Side-chain swaps in a minibinder against a Mycobacteriales DUF3168 protein

The surface this binder covers is a stretch of beta strands, with adjoining loops and the end of a helix, on a DUF3168 domain-containing protein from Mycobacteriales. It offers aromatic and aliphatic side chains beside an acidic patch. The binder is a 64-residue helical minibinder.

Target sequence: MARSVVAAARAVAVSGLPGVPVSQRVTSAPPRFVRISRAGGPRDRYIDRALILVECYASTAAGAPDGPQAEADATALLDAFEVAASGGPWAGLWVSDWEPGGLVDYENPQYPKHSRFQFTGTLFVLRI

Starting binder: NSLIEQLSPKELEEKKGLVEHIEKKMKKAKKQGDEAKVEHLKKQFKAVTKKNPAIYEVYLEMQQ

Backbone model:
């Protein structure tokens, strides 16, 4: 059985931004979406200390970058991850802690109609 | 403590690491007054030790 830390992170993000698409791969780039990926982190038999990258994209109804919305979405997700270890399991996995990294306003030239706010953090997941 | 005696050094280190991780996060949650997180961590430890009884024996040895 493949149990993915990114799937757990996705479940946390869905809880923090209901109705906003959250995925590892972006296929359509709707006005608001979230990409979650694993940027690294060590793992042993019992603990995955996964470095997670969360990218929040937003555009206005007119198709222009929406910095305020992207920032609001990233902030909401940071809040959701802060309480992840007080809930769960997430996608069948126990989350024992979250250690946030920095929040960055960081343009992605591949999505010129969106603003992107992103953050990293370590999601601590028990592999039981 | 027959379960501990069957562990390789690597297995023992990994089990100690898990116990230390949970205890560290428990202490942090208690310091923050986060009762929900403390209770959740207790549930996690119970689940882990039920699946891996040798981990509970390692925990007991570490309390000495």
């Amino acid at each position: 059985m493949a149990r993915s830390v990114v799937a757990a992170a996705r479940a946390v993000a869905v809880s923090g931004l209901p109705g906003v698409p959250v995925s590892q791969r972006v296929t359509s780039a709707p006005p608001r979406f979230v990409r979650i990926s694993r940027a690294g982190g060590p793992r042993d038999r019992y603990i995955d200390r996964a470095l997670i990258l969360v990218e929040c994209y937003a555009s206005t109804a007119a198709g222009a970058p929406d910095g305020p919305q992207a920032e609001a979405d990233a902030t909401a997700l940071l809040d959701a991850f802060e309480v992840a270890a007080s809930g769960g399991p997430w996608a069948g996995l126990w989350v024992s802690d979250w250690e946030p990294g920095g929040l960055v306003d960081y343009e992605n030239p591949q999505y010129p109609k969106h603003s992107r706010f992103q953050f990293t953090g370590t999601l601590f997941v028990l592999r039981i | 403590n027959s379960l501990i005696e069957q562990l390789s050094p690597k297995e023992l280190e990994e089990k100690k690491g898990l116990v230390e991780h949970i205890e560290k996060k428990m202490k942090k949650a208690k310091k923050q007054g986060d009762e929900a997180k403390v209770e959740h961590l207790k549930k996690q430890f119970k689940a882990v030790t039920k699946k891996n009884p040798a981990i509970y024996e390692v925990y007991l040895e570490m309390q000495q």

All structures and outcomes here are computed from predictions of the binding interface, not measured. Each mutant is made from and compared with the reference, meaning the best design so far.

The first mutant is H21I/Q44T. Binder H21, on helix 1, lies against target I47 and F124 and hydrogen-bonds to S96. Binder Q44, on helix 2, touches target W94, S96 and L126 and hydrogen-bonds to the V95 backbone. The change sharply decreases predicted affinity. No reliable binding arrangement emerges. The shorter, branched side chains may fail to reach their partners, but neither swap can be blamed alone.

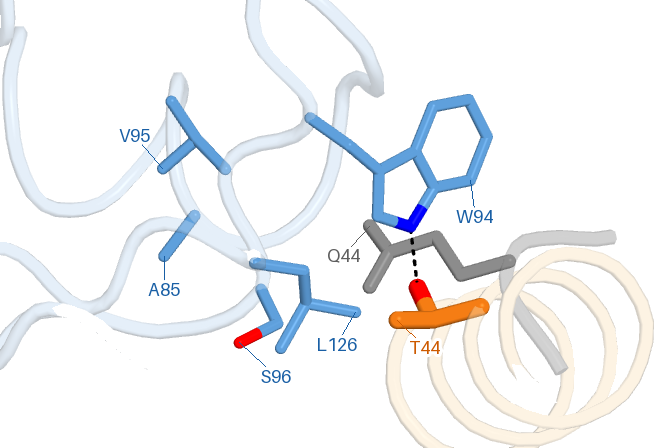
Q44T near target W94, V95, S96 and L126, with the old side chain gray, the new one orange and target residues blue. Only one of the repeated predictions is pictured each time, with dashes for its possible hydrogen bonds; the description keeps to bonds found in a majority of the models.

I55Q changes a helix 3 residue that rests on target Y46. From what the model says, it likely diminishes binding a great deal. The binder can no longer be placed with confidence, which suggests that polar glutamine is a poor substitute for a hydrocarbon surface against this ring.

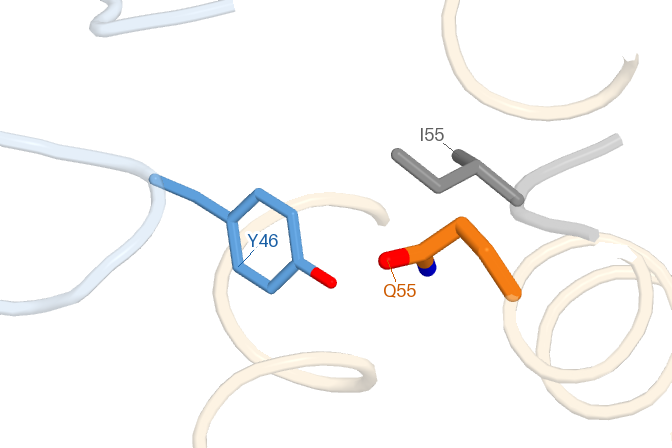
I55Q beside target Y46.

K51W replaces a helix 2 lysine that touches target I128 and sits near the like-charged target R3. The variant is predicted to bind far worse. Its docking is uncertain, so any relief of repulsion seems outweighed, perhaps by the bulk of tryptophan.

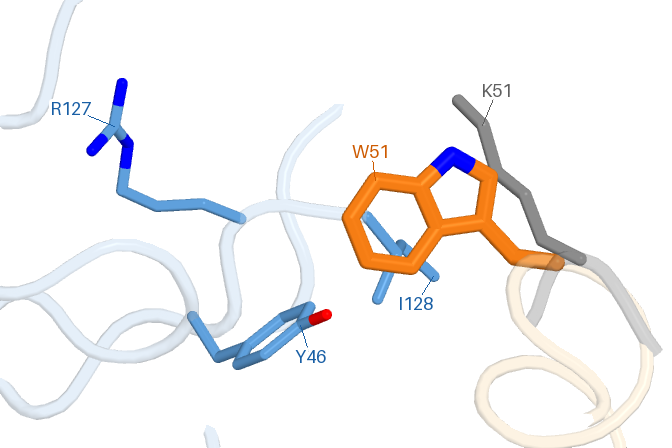
K51W laid onto the earlier design's pose, with target Y46, R127 and I128.

In K25E/I55K, the old helix 1 lysine forms salt bridges with target D97 and E99, and the old isoleucine meets target Y46. With the reference as the baseline, the pair greatly lowers computed affinity. No dependable complex appears. An acid facing acids and a charge in a hydrophobic contact are both plausible causes.

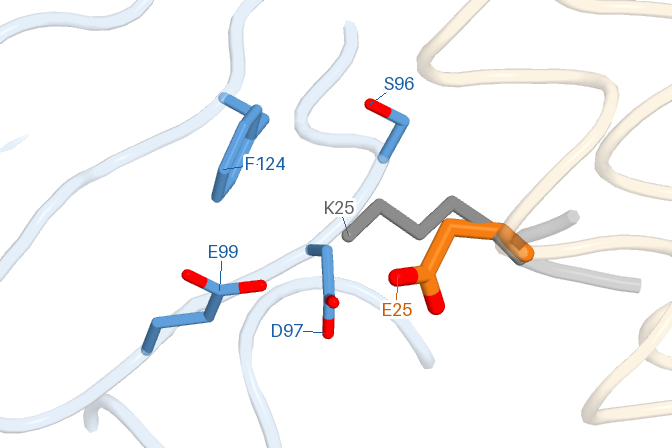
K25E laid onto the earlier design's pose, with target D97, E99 and F124.

E11Q/K25Y changes that same lysine, along with a helix 1 glutamate that only grazes target R45. With these swaps in place, the modelled target is engaged less well than by the reference. Binder Q11 has no lasting contact, while Y25 still leans on target D97 without the salt bridges. Losing the positive charge probably costs more than a new contact between binder I22 and target L126 returns, though the swaps are not separated.

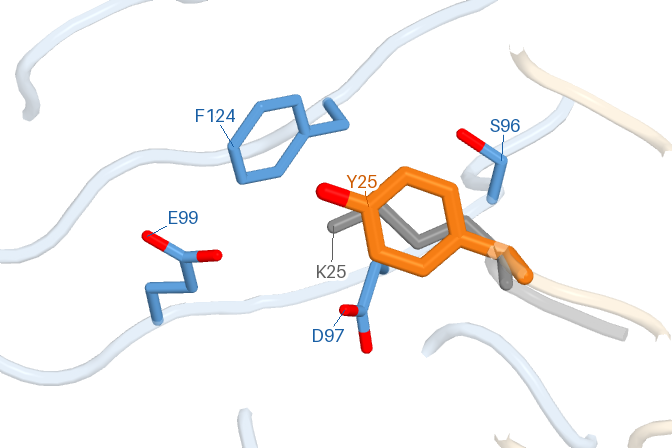
K25Y with target S96, D97, E99 and F124.

K25H/N52W again replaces the salt-bridging lysine, plus a loop asparagine at the fringe of target Y46. The predicted result is a large loss of binding relative to the reference. There is no trustworthy pose to inspect. Histidine is shorter and mostly neutral, so it may serve the acidic patch poorly, and the tryptophan could contribute too.

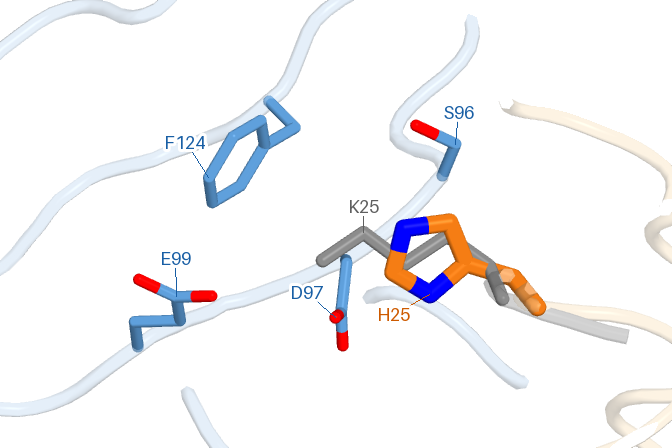
K25H with target S96, D97, E99 and F124.

E14F/K28N alters helix 1, where E14 forms a salt bridge with target R45 and touches Y46, and binder K28 pairs with target D97. The change strongly decreases expected affinity. The prediction settles on no convincing complex, possibly because neither new residue can keep those charge pairings.

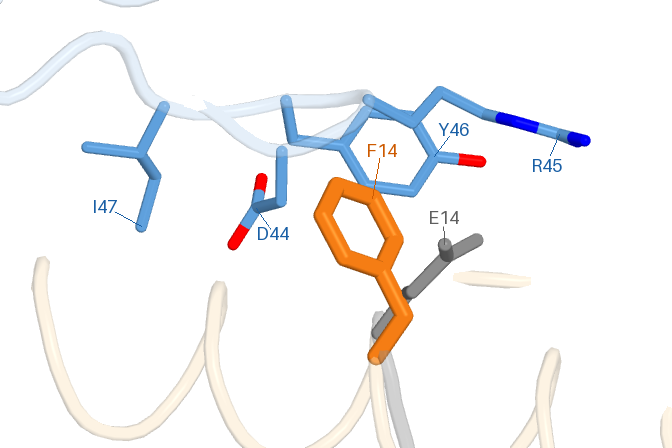
E14F laid onto the earlier design's pose, with target R45 and Y46.

L18M swaps a helix 1 leucine nestled against target Y46 and I47. According to the model, it likely weakens binding severely. The binder's placement becomes unreliable. Methionine is also hydrophobic, so leucine's branched shape or lower flexibility may be what matters.

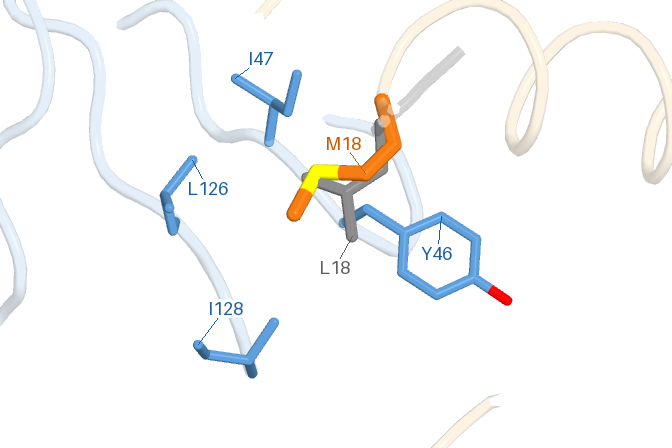
L18M among target Y46, I47, L126 and I128.

V48A trims a helix 2 valine that contacts target I128. The variant is predicted to bind far better, and it becomes the reference. Alanine still touches I128, and binder K15 no longer sits close to the like-charged target R45. A smaller side chain may let the binder seat more comfortably, and alanine favors helices more than valine does, but the contacts alone hardly explain so large a gain.

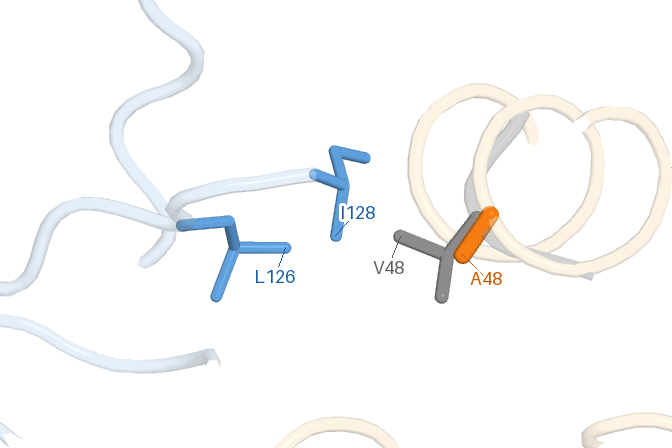
V48A beside target L126 and I128.

H21A/K43I removes the histidine that meets target I47, F124 and S96, and a helix 2 lysine that just brushes target W94. With both in place, computed engagement is much poorer than for the reference. No confident arrangement is found. Both mutants that replace H21 fare badly, which hints that its ring and hydrogen bond matter, although each carries another swap.

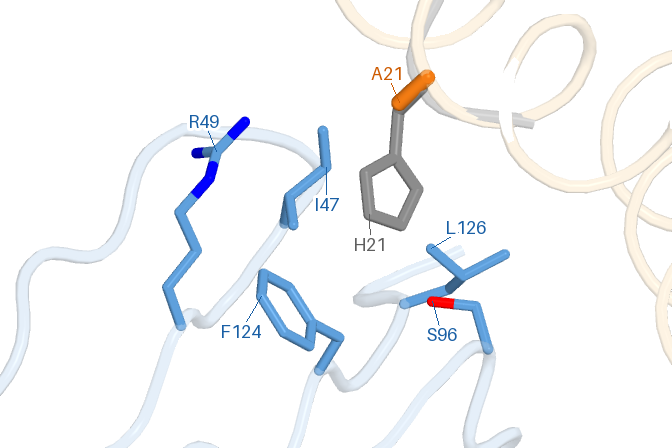
H21A laid onto the earlier design's pose, with target I47, S96 and F124.

E14L/L18K changes binder E14, now resting on target R45 and Y46, and binder L18, now on target Y46 and L126. Predicted binding shows a large loss against the reference. The complex is too uncertain to read contacts from, but putting lysine's charge into a hydrophobic cluster is a likely cost.

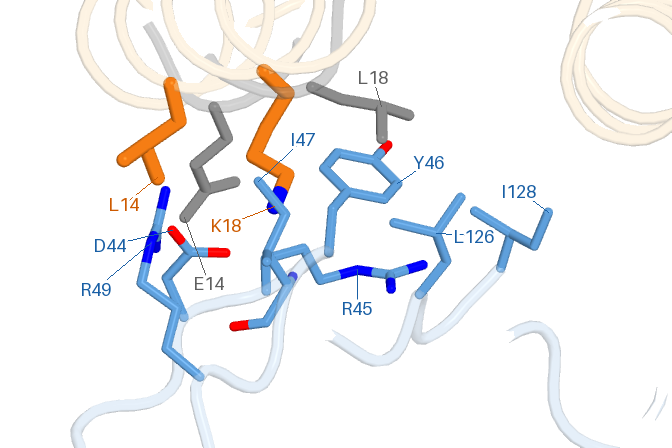
E14L/L18K laid onto the earlier design's pose, with target R45, Y46, I47 and L126.

H40N/A47D sits on helix 2. Binder H40 lies against target S86 and G87 and hydrogen-bonds to their backbone, while binder A47 scarcely reaches target W94 and I128. The change increases predicted affinity, and both swaps join V48A in the reference. N40 hydrogen-bonds to the backbone of target A85 and G87 and still touches S86. D47 hydrogen-bonds to target W94, presumably at the indole NH, and contacts I128. Elsewhere, binder K25 gains contact with target F124, and binder K51 eases off target I128. Short polar side chains seem to fit these partners well, though the credit belongs to the pair.

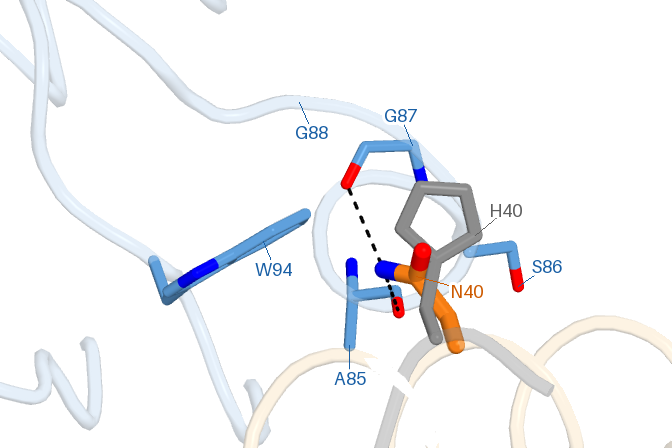
H40N with target A85, S86, G87 and W94.

D47K reverses the charge of that new aspartate beside target W94 and I128. The model indicates that it likely diminishes binding greatly. Lysine loses the hydrogen bond and only skims I128. Helix 1 contacts shift too, with binder K15 again near target R45 and binder L18 trading target L126 for I47. The inference is that an acceptor suits this spot, whereas a long cation cannot accept the bond and may disturb the seating.

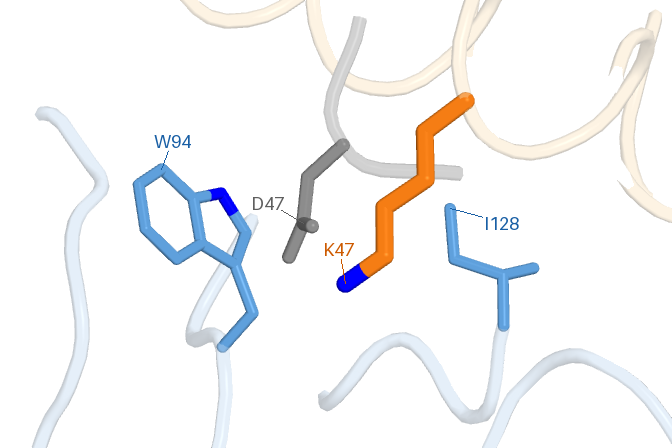
D47K beside target W94 and I128.

Q44M replaces the glutamine that lies across target W94, S96 and L126 and bonds to the V95 backbone. The variant is expected to bind about as well, so the reference keeps Q44. Methionine touches all those residues without the hydrogen bond. Nearby, binder D34 and A36 pick up target S86, while binder N40 loses some packing. Reach and packing can apparently make up for the bond, which would also fit the poor showing of the mutant with the shorter threonine.

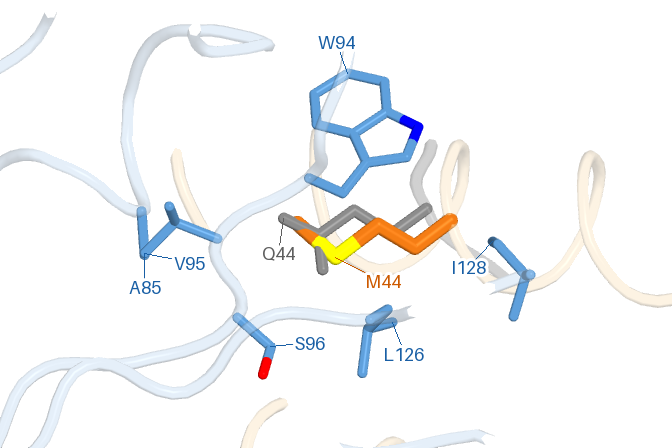
Q44M with target W94, V95, S96 and L126.

K50T changes a helix 2 lysine with no persistent target contact. It keeps computed affinity near the reference baseline and is not carried forward. Threonine makes no steady contact either, which probably explains the indifference.

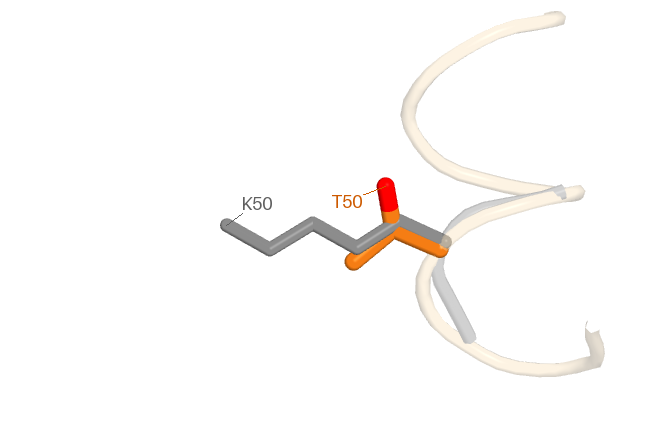
K50T, with no target residue close enough to be drawn.

G17K adds a side chain on helix 1, where glycine has only marginal contact with target I47. With it in place, the modelled target is engaged about as well as by the reference, which stays unchanged. Lysine merely brushes target D44 and I47, suggesting a rim position with room to spare.

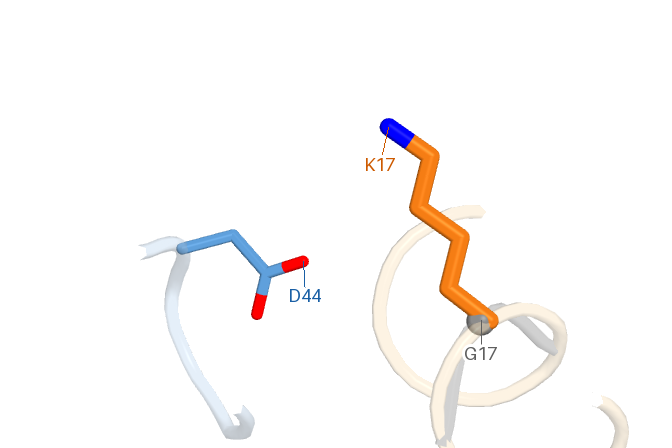
G17K near target D44.

L18V/K51I shortens the leucine on target Y46 and L126 and replaces a lysine that now only grazes target I128. The predicted result is a large loss in binding, and the reference stands. Binder V18 keeps those partners and adds target I128, while I51 has no steady contact. Binder N40 and Q44 gain hydrogen bonds, but E14 loses its packing on target R45 and Y46, and binder K15 loses its bond to Y46. Valine may shift how helix 1 meets that loop, though the other swap cannot be excluded.

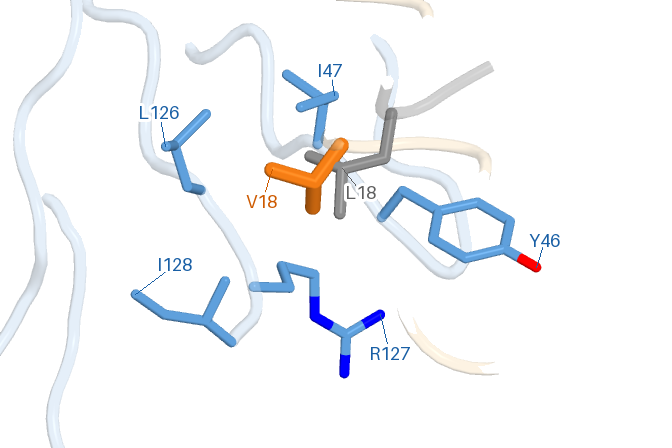
L18V among target Y46, I47, L126 and I128.

The best design overall is H40N/A47D/V48A, which has a confidently modelled interface and is predicted to bind far better than the start.

Final binder: NSLIEQLSPKELEEKKGLVEHIEKKMKKAKKQGDEAKVENLKKQFKDATKKNPAIYEVYLEMQQ

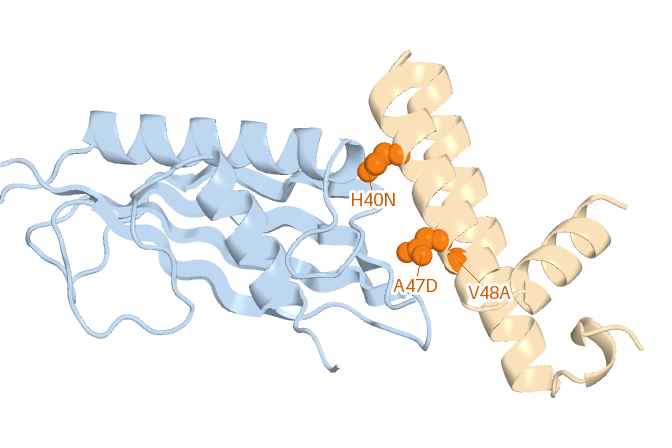
The whole final complex, with the target pale blue, the binder pale orange and side chains that differ from the start as orange spheres.

Around target Y46, the predictions favor leucine at binder position 18 and a hydrophobic residue such as isoleucine at 55, supported by binder E14 and K15. They also favor histidine at 21 against target I47, F124 and S96, and lysines at 25 and 28 facing the acidic patch around target D97, though that evidence comes from paired swaps.

On helix 2, they favor a small alanine at 48 against target I128, asparagine at 40 for the target backbone together with aspartate at 47 for target W94, and a long glutamine or methionine at 44. Binder positions 17 and 50 tolerate the swaps tried. The predictions argue against reshaping L18, making 55 polar, removing the positive charge at 25, and placing lysine at 47 or tryptophan at 51.